Q: A histidine sits amid the largely helical site on archaeal small ribosomal subunit protein eS17. What binds there, and how do we know?

A: The candidate is an antibody Fv, numbered sequentially along each chain. Nothing is measured: all structures and binding effects are computed.

Q: The target is MGNIRSQKIKRTSKELVAKYHQHLSTDFDKNKILVNKLTNVGSKRMRNRIAGYVTRIMVQIKDGKVQVIEKLAVGGATQFK

The starting Fv is VH: EVQLVESGGGLVQPGGSLRLSCAASGFTLSDYGMSWVRQAPGKGLEWVSVISKYGGGYYADSVKGRFTISRHNSKNTLYLQMNSLRAEDTAVYYCARMDFFDDVWGQGTTVTVSS VL: DIVMTQSPSFLSASVGDRVTITCRASQGVLPLIAWYQQKPGKAPKLLIYALDSLFSGVPSRFSGSGSGTEFTLTISSLQPEDFATYYCQQADYQPPYTFGQGTKLEIK

Predicted structure:
């Protein structure tokens, strides 16, 4: 039960970052607004957990701890390193 | 306090070049998408260019190939290099922080392209 | 590039009127529309971000709505200080982030 929900939150968060990284930030409150606008996934509690995980990923990207993200759908070969 | 201050505007002949600067204070410029927006006299706002927080530059079709956006992270300064200037490039140029949650604009710097 | 077309281009209204300004995108865009107010000789000011979110310090008479290709800014009860030019701006996955051509609002 917890592993399935946790895996869904992680997968959804990674998908949101890969697609919307231009608009996401390290600010949880701003990311929460975007998650709510850009997805209709689960309950409010689930969306808040997604926003938390998205924010964590964005901090790791800013700090250089996350180097590789999926290729962007547009813009060719740009990759997160 | 968050501030953006543009400089480098002036009078230039057609075909000439000019480099605009935008000094940022109160925040780290490379944490945000940063844009140039221009407004010709009596006209509306025109998005010109953005540099993403990842360093990618994007341009309006009207300036593509002639303008280059860049930043210098240690100086916390955004630049717009404008080459092959035309009369239609005459405008007030604003720099702005482009995260769609902020109201951070500079005062603008005027570029006049005239013989 | 995505073209944003505002209507009307010019509007005259009285204090207390409800005013609606429409912005139409040439293709579907993310629901991240921003609305700006600009007074003569000044930089634009953000009113609405992320489609319908009110920017800090902006009066509650301003509201945003819309979806797909059609977006609106509404002023529920026009005030004398609301005379200005209004612009929409679209966002999508990637730049460009284009503006509408503007709507000039005059108060009678």
């Amino acid at each position: 039960m917890g592993n399935i929900r946790s895996q869904k939150i992680k997968r959804t968060s990674k998908e949101l970052v890969a697609k919307y990284h231009q608009h996401l930030s390290t600010d949880f409150d701003k990311n929460k607004i975007l998650v709510n606008k850009l997805t209709n996934v689960g309950s409010k509690r689930m969306r808040n957990r997604i926003a938390g995980y998205v924010t964590r990923i964005m901090v790791q990207i800013k700090d250089g701890k996350v180097q590789v993200i999926e290729k962007l759908a547009v813009g060719g070969a740009t990759q997160f390193k | 306090e968050v501030q953006l201050v543009e400089s480098g505007g002036g009078l230039v002949q057609p075909g000439g070049s000019l480099r605009l600067s935008c000094a940022a204070s109160g925040f780290t410029l490379s944490d945000y998408g940063m844009s140039w927006v221009r407004q010709a006299p009596g006209k509306g706002l025109e998005w010109v260019s953005v540099i993403s927080k990842y360093g990618g530059g994007y341009y309006a079709d009207s300036v593509k190939g002639r303008f280059t956006i860049s930043r210098h992270n240690s100086k916390n300064t955004l630049y717009l290099q404008m080459n092959s200037l035309r009369a239609e490039d005459t405008a007030v140029y604003y720099c702005a922080r482009m995260d769609f949650f902020d109201d951070v604009w500079g005062q603008g710097t005027t570029v006049t392209v005239s013989s | 590039d995505i073209v944003m077309t505002q209507s009307p281009s010019f509007l005259s209204a009285s204090v207390g009127d409800r005013v609606t300004i429409t912005c139409r995108a040439s293709q579907g865009v993310l629901p991240l529309i921003a609305w700006y107010q600009q007074k003569p000789g000044k930089a634009p000011k953000l009113l609405i971000y992320a489609l319908d979110s009110l920017f800090s310090g902006v009066p509650s008479r301003f509201s945003g709505s819309g979806s797909g290709t059609e977006f609106t800014l509404t002023i529920s009860s026009l005030q004398p200080e609301d005379f200005a030019t209004y612009y929409c701006q679209q966002a999508d996955y990637q730049p460009p982030y284009t503006f509408g051509q503007g709507t000039k609002l005059e108060i009678k």

Is heavy-chain Lys53Met + light-chain Ala50Tyr + Tyr93Leu deleterious? Lys53 hydrogen-bonds to the target backbone at His21, Gln22 and Leu24; Ala50 grazes target Ile33 and Lys37; Tyr93 rests against target Lys19 and Tyr20.

A: Yes, predicted deleterious. No reliable pose emerges. Methionine cannot replace lysine's hydrogen bonds, though any of the changes could be responsible.

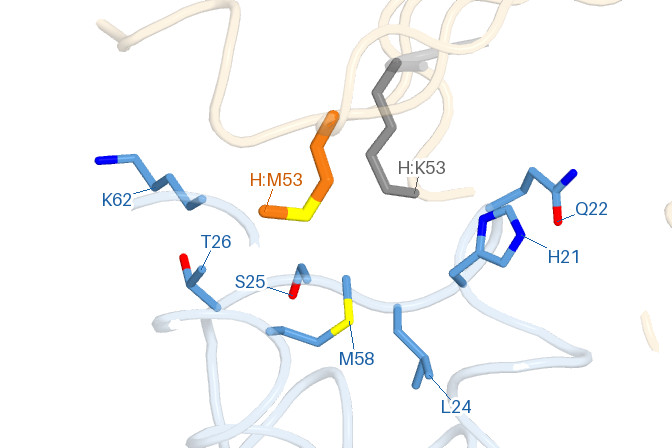
Heavy-chain Lys53Met near His21, Gln22 and Leu24, with old side chains gray, new ones orange and target residues blue. In every panel, a dashed line is a polar contact in that particular model; the text goes by what most predictions agree on, which may be fewer bonds.

Q: Would heavy-chain Gly33Asn + Tyr54Phe hurt? Gly33, in CDR-H1, lacks steady contacts; Tyr54, in CDR-H2, touches target His21 and hydrogen-bonds to its backbone.

A: No, it should help, and becomes the baseline. Asn33 bonds to target Gln22's backbone, while Phe54 meets His21, Gln22, Met58 and Ile61. That partly greasy patch may prefer a ring without a hydroxyl.

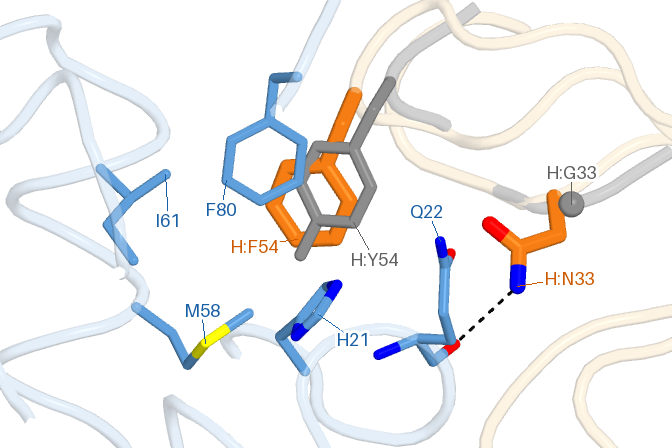
Heavy-chain Gly33Asn + Tyr54Phe near His21, Gln22, Met58 and Ile61.

Q: Does light-chain Ala91Gly + Gln94Glu + Tyr97Pro improve or spoil binding? In CDR-L3, Ala91 brushes target His23, Gln94 hydrogen-bonds to Gln22, and Tyr97 leans on His23.

A: The prediction is that it spoils it. Gly91 still brushes the histidine, but Glu94 leaves Gln22 and Pro97 loses contact, probably loosening the central grip.

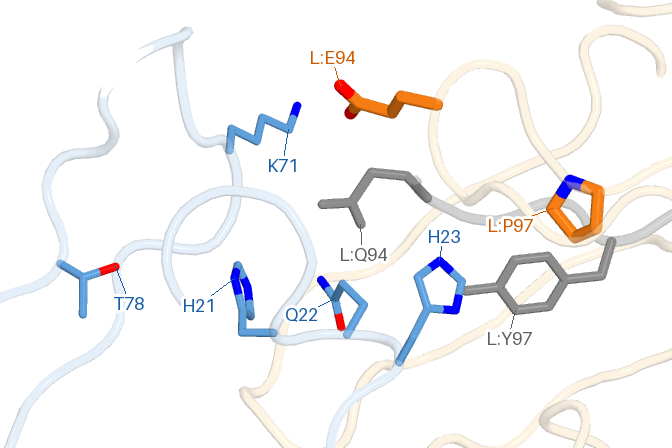
Light-chain Gln94Glu + Tyr97Pro near Gln22, His23 and Lys71.

Q: Keep, cut or indifferent on heavy-chain Asp102Glu + light-chain Tyr93Met? Asp102 forms a salt bridge with target Lys30; Tyr93 covers Lys19 and Tyr20.

A: Indifferent; predicted binding is flat, so the baseline stays. Glutamate keeps the bridge and methionine the packing, apparently doing the same jobs.

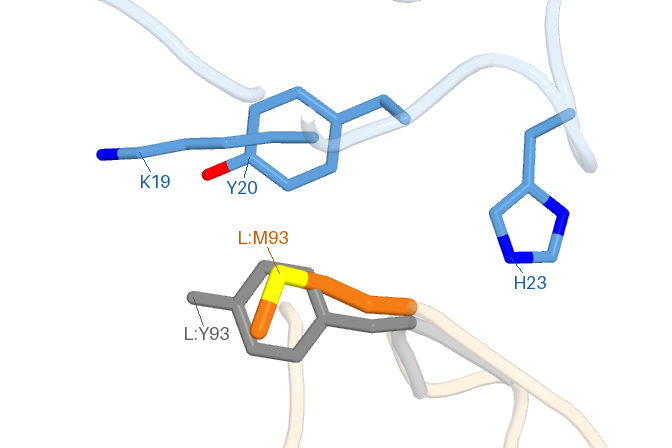
Light-chain Tyr93Met near Lys19, Tyr20 and His23.

Q: Is binding preserved with heavy-chain Phe54Ser + light-chain Pro31Phe + Tyr97Thr? These residues contact the target's Met58 patch, Leu38 and His23, respectively.

A: No, predicted binding falls sharply, with no trustworthy pose. Removing two contacting rings while adding bulk to CDR-L1 may be too disruptive.

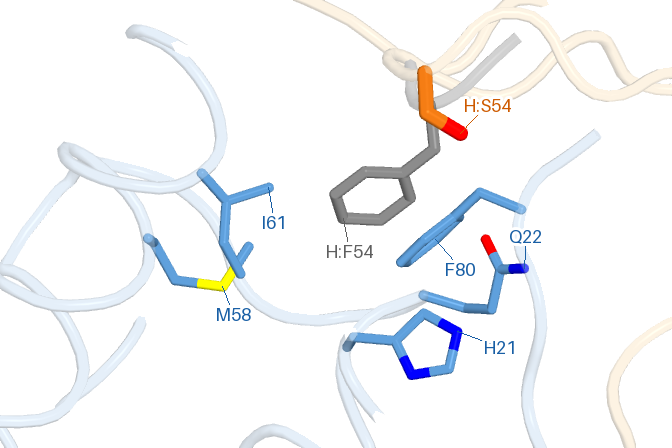
Heavy-chain Phe54Ser, laid onto the earlier pose, near His21, Met58 and Ile61.

Q: What would you anticipate from heavy-chain Asn33Ala + Asp99Asn + light-chain Ser53Asn? Asn33 bonds to target Gln22, Asp99 pairs with Lys30, and Ser53 skims Lys37.

A: A predicted decline. Ala33 and Asn99 merely graze Gln22, and light-chain Asn53 grazes Ile33 and Lys37. Losing a hydrogen bond and a salt bridge is the likely cost.

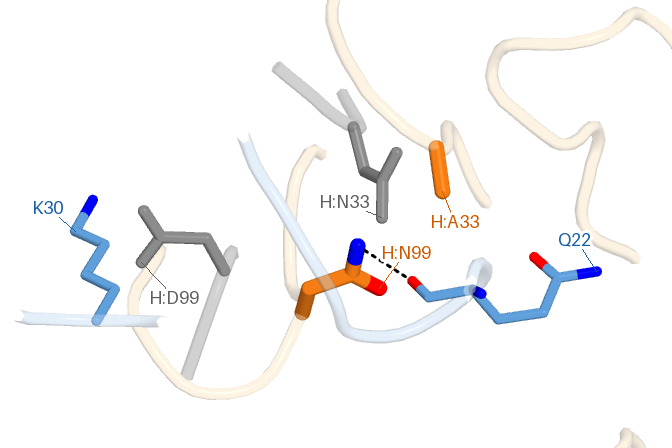
Heavy-chain Asn33Ala + Asp99Asn near Gln22 and Lys30.

Q: Is light-chain Leu30Gln + Ala50Gln + Tyr93Glu deleterious? Leu30 touches target Tyr20 and Leu38, Ala50's backbone bonds to Lys37, and Tyr93 covers Lys19 and Tyr20.

A: Yes, severely so in the prediction. No dependable pose remains to show why, though three long polar side chains may suit this partly hydrophobic surface poorly.

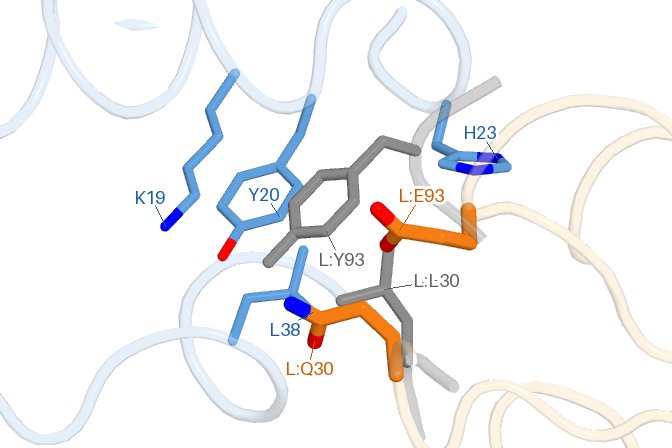
Light-chain Leu30Gln + Tyr93Glu, laid onto the earlier pose, near Lys19, Tyr20 and Leu38.

Q: Would heavy-chain Gly56Thr + light-chain Ala91Tyr + Tyr93Ser hurt? Gly56 has no regular partner, Ala91 brushes target His23, and Tyr93 covers Lys19 and Tyr20.

A: No, it should help, and all three carry forward. Tyr91 presses on His23 and bonds to it through a backbone hydrogen bond, plausibly filling space alanine leaves. Ser93 keeps both neighbours, while Thr56 finds none.

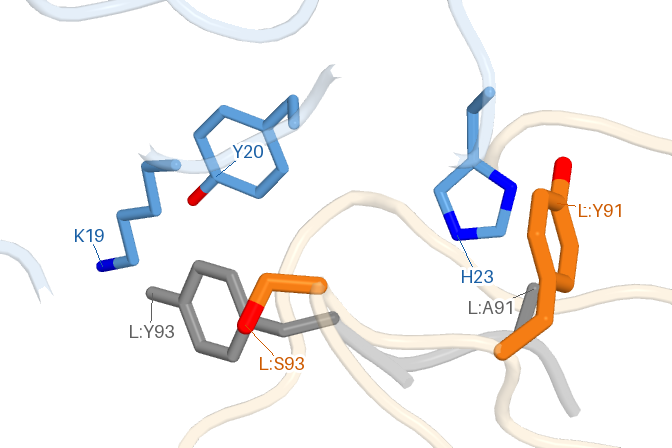
Light-chain Ala91Tyr + Tyr93Ser near Lys19, Tyr20 and His23.

Q: Does heavy-chain Phe101Thr + light-chain Phe55Tyr + Tyr91Ser improve or spoil things? Phe101, in CDR-H3, lies across target Lys30, Ile33 and Leu34; Phe55 lacks steady contacts; Tyr91 holds His23.

A: Computationally, neither, so the baseline stands. Thr101 and Ser91 retain only glancing contacts, and Tyr55 gains none. Heavy-chain Phe100 reaches Lys30 and light-chain Leu32 reaches Leu34, perhaps compensating.

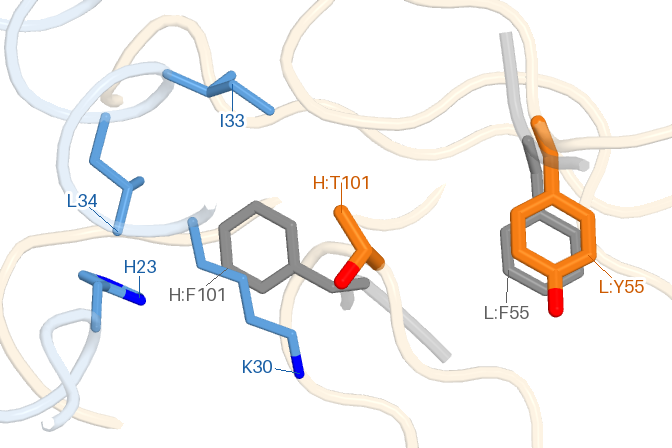
Heavy-chain Phe101Thr + light-chain Phe55Tyr, with Lys30, Ile33 and Leu34.

Q: Your call on heavy-chain Gly57Ile + light-chain Ser53Tyr? Gly57 has no steady partner; Ser53, in CDR-L2, skims target Ile33 and Lys37.

A: Cut; modelled binding worsens. Tyr53 settles onto both residues, Ile57 engages nothing, and light-chain Pro31 loses target Leu38. The contacts do not clearly explain the decline.

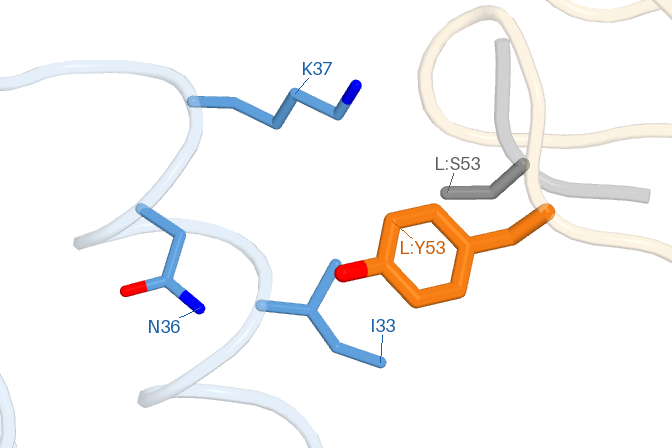
Light-chain Ser53Tyr near Ile33, Asn36 and Lys37.

Q: Is binding preserved with heavy-chain Phe54Tyr + light-chain Gln94Ser + Tyr97Leu? Phe54 touches target His21, Met58 and Ile61; Gln94 bonds to Gln22; Tyr97 leans on His23.

A: No, it is predicted to drop steeply. The pose shifts. Tyr54 regains its His21 bond but loses Met58, Ser94 leaves Gln22, and Leu97 leaves His23. Light-chain Tyr91's hydrogen bond also goes, suggesting a weakened hold on that histidine.

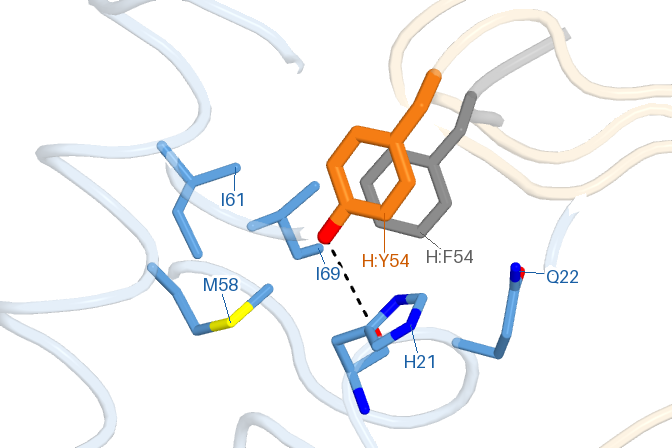
Heavy-chain Phe54Tyr near His21, Met58 and Ile61.

Q: What do you expect of heavy-chain Tyr58Phe + light-chain Tyr91Ser? Tyr58 hydrogen-bonds to target Gln22; Tyr91 holds His23.

A: A computed decline. Phe58 touches Gln22 without bonding, Ser91 scarcely reaches His23, and CDR-H2 gains contacts with target Glu70 as the pose moves. Ser91 is tolerated in round nine, so the missing Tyr58 hydroxyl, or the combination, may matter.

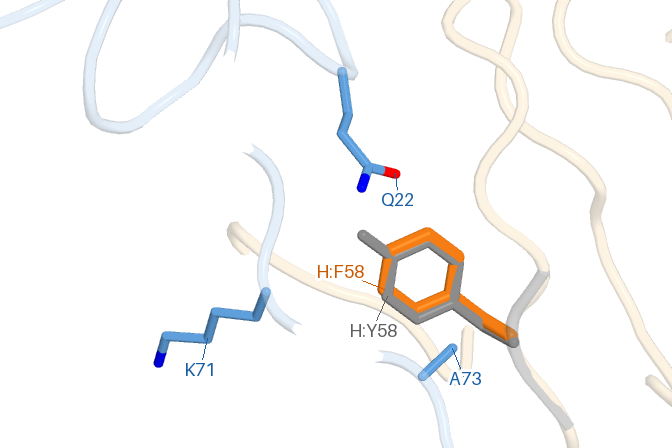
Heavy-chain Tyr58Phe near Gln22 and Lys71, with the old binder laid onto the new pose.

Q: Is heavy-chain Gly57Ile + light-chain Leu30Asn + Ser53Tyr deleterious? Neither Gly57 nor Leu30 now has steady contacts; Ser53 skims target Ile33 and Lys37.

A: No, it is predicted to be advantageous and becomes the baseline. Asn30 bonds to target Tyr20 and touches Leu38, Tyr53 covers Ile33 and Lys37, and Ile57 stays unengaged. Light-chain Asp92 also bonds to Tyr20, and heavy-chain Thr56 to Glu70. Only Leu30Asn separates this from round ten, so it makes the difference in this setting, probably by securing Tyr20.

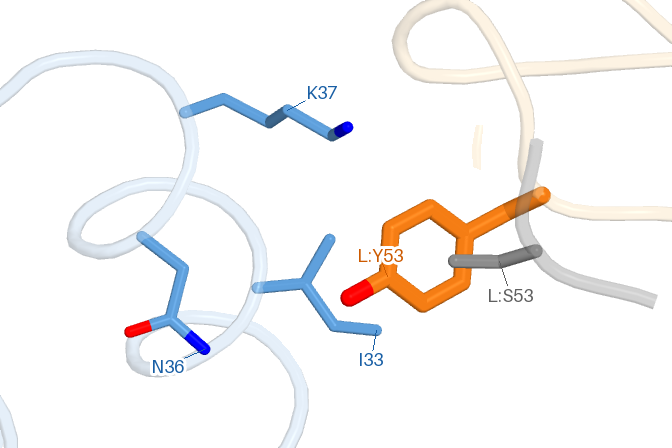
Light-chain Ser53Tyr beside Ile33, Asn36 and Lys37.

Q: Would light-chain Phe55Tyr + Gln94Ser hurt? Neither residue currently holds the target steadily.

A: Likely no real effect, by prediction; the baseline remains. Neither replacement finds a partner, and heavy-chain Thr56's bond to target Glu70 lapses without evident cost.

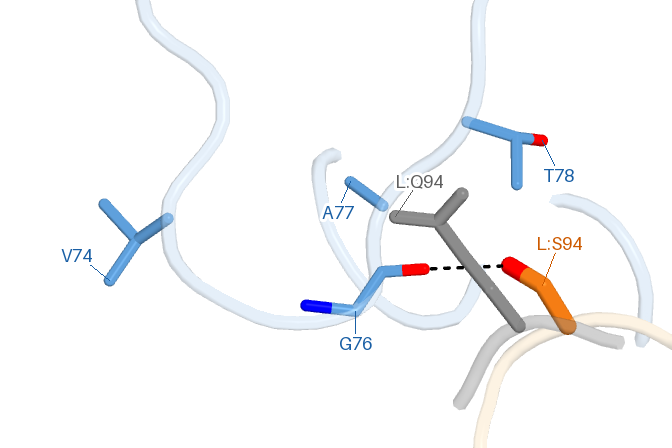
Light-chain Gln94Ser near Val74, Ala77 and Thr78.

Q: Does heavy-chain Tyr58Gln + light-chain Ser93Tyr improve or spoil binding? Tyr58 bonds to target Gln22; Ser93 touches Lys19 and Tyr20 and makes a backbone bond with His23.

A: Neither, as modelled, so neither is kept. Both hydrogen bonds disappear, but Tyr93 keeps the packing and heavy-chain Ser52 meets Gln22. The Tyr58 bond therefore looks dispensable here.

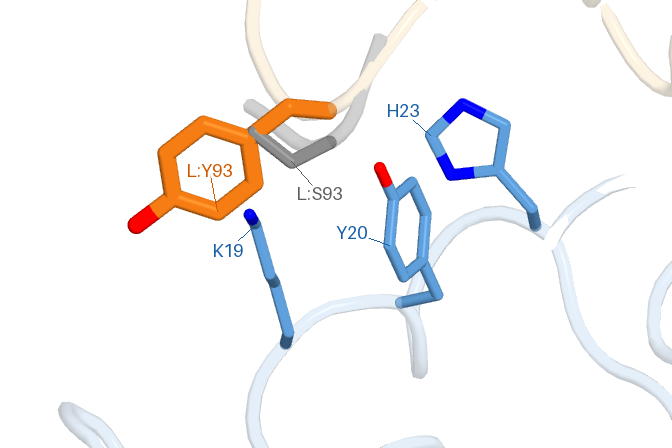
Light-chain Ser93Tyr near Lys19, Tyr20 and His23.

Q: Keep or cut light-chain Pro31Ile + Asp52Tyr? Pro31 rests on target Lys37, and Asp52 forms a salt bridge with it.

A: Cut; predicted binding worsens greatly. Ile31 still touches Lys37, but Tyr52 loses contact and the pose shifts. Removing the lysine's countercharge is a likely cause, though losing proline's rigidity could contribute.

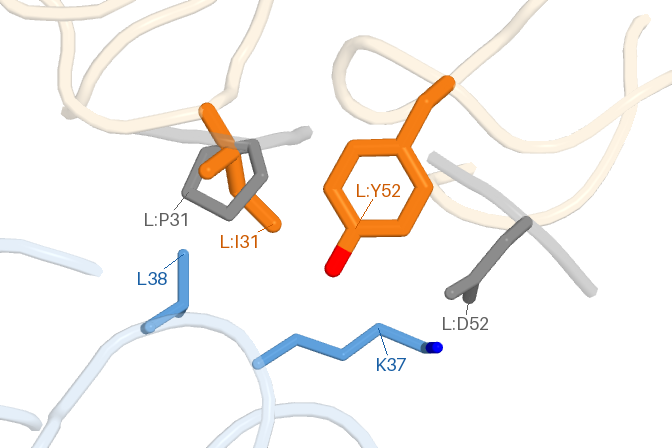
Light-chain Pro31Ile + Asp52Tyr near Lys37 and Leu38.

Q: Is binding preserved with heavy-chain Phe101Thr + light-chain Gln94Ser? Phe101 spans target Lys30, Ile33 and Leu34; Gln94 has no steady partner.

A: No, predicted binding is reduced. Thr101 only grazes that helix, although heavy-chain Phe100 moves onto it, and Ser94 stays unengaged. Round fourteen tolerates Gln94Ser, pointing to the lost ring, but round nine tolerates Phe101Thr, so its cost seems context-dependent.

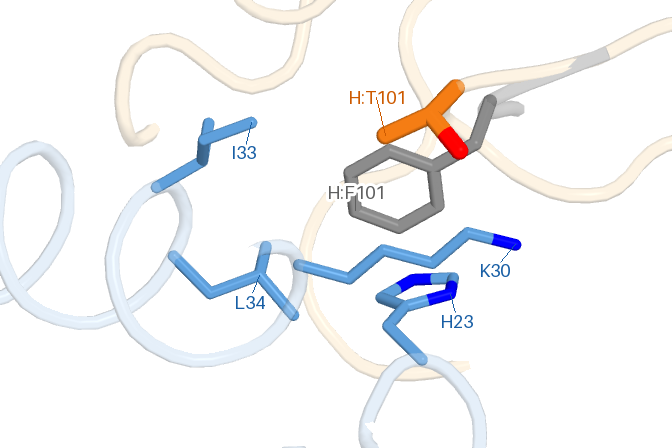
Heavy-chain Phe101Thr near Lys30, Ile33 and Leu34.

Q: What would you anticipate from light-chain Tyr91Ile + Tyr97Asp? Both tyrosines press on target His23, and Tyr91 adds a backbone hydrogen bond.

A: A predicted decline. Ile91 hardly reaches the histidine and Asp97 leaves it, probably depriving it of aromatic packing.

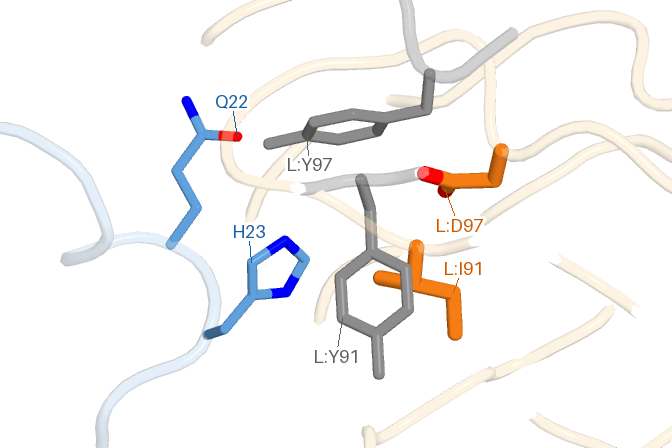
Light-chain Tyr91Ile + Tyr97Asp near Gln22 and His23.

Q: Which design comes out best?

A: Round thirteen's, predicted to bind far better than the start, with a confidently modelled interface. It carries heavy-chain Gly33Asn + Tyr54Phe + Gly56Thr + Gly57Ile and light-chain Leu30Asn + Ser53Tyr + Ala91Tyr + Tyr93Ser.

Its sequence is VH: EVQLVESGGGLVQPGGSLRLSCAASGFTLSDYNMSWVRQAPGKGLEWVSVISKFGTIYYADSVKGRFTISRHNSKNTLYLQMNSLRAEDTAVYYCARMDFFDDVWGQGTTVTVSS VL: DIVMTQSPSFLSASVGDRVTITCRASQGVNPLIAWYQQKPGKAPKLLIYALDYLFSGVPSRFSGSGSGTEFTLTISSLQPEDFATYYCQQYDSQPPYTFGQGTKLEIK

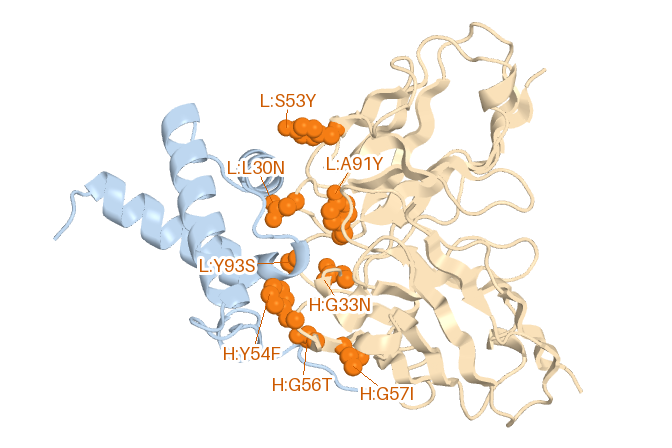
The final complex, with the target pale blue, the binder pale orange and changed side chains as orange spheres.

Q: What does this target want from a binder?

A: The predictions favor aromatic rings around target His23, from light-chain Tyr91 and Tyr97 and heavy-chain Phe100. They favor hydrogen-bond donors toward the target backbone at Gln22 and Leu24, from heavy-chain Asn33 and Lys53, and a small polar partner for target Tyr20, light-chain Asn30.

Hydrophobic rings suit the flanks: heavy-chain Phe54 by target His21 and Ile61, and heavy-chain Phe101 on Ile33 and Leu34. Target Lys37 favors an acid, light-chain Asp52. Light-chain position 93 is more forgiving, accommodating tyrosine, methionine or serine.

The predictions discourage removing that acid, shrinking heavy-chain Phe54 or replacing light-chain Tyr97, which is lost only in rounds that fare worse. Since changes always come in groups, most of these individual preferences remain inferences.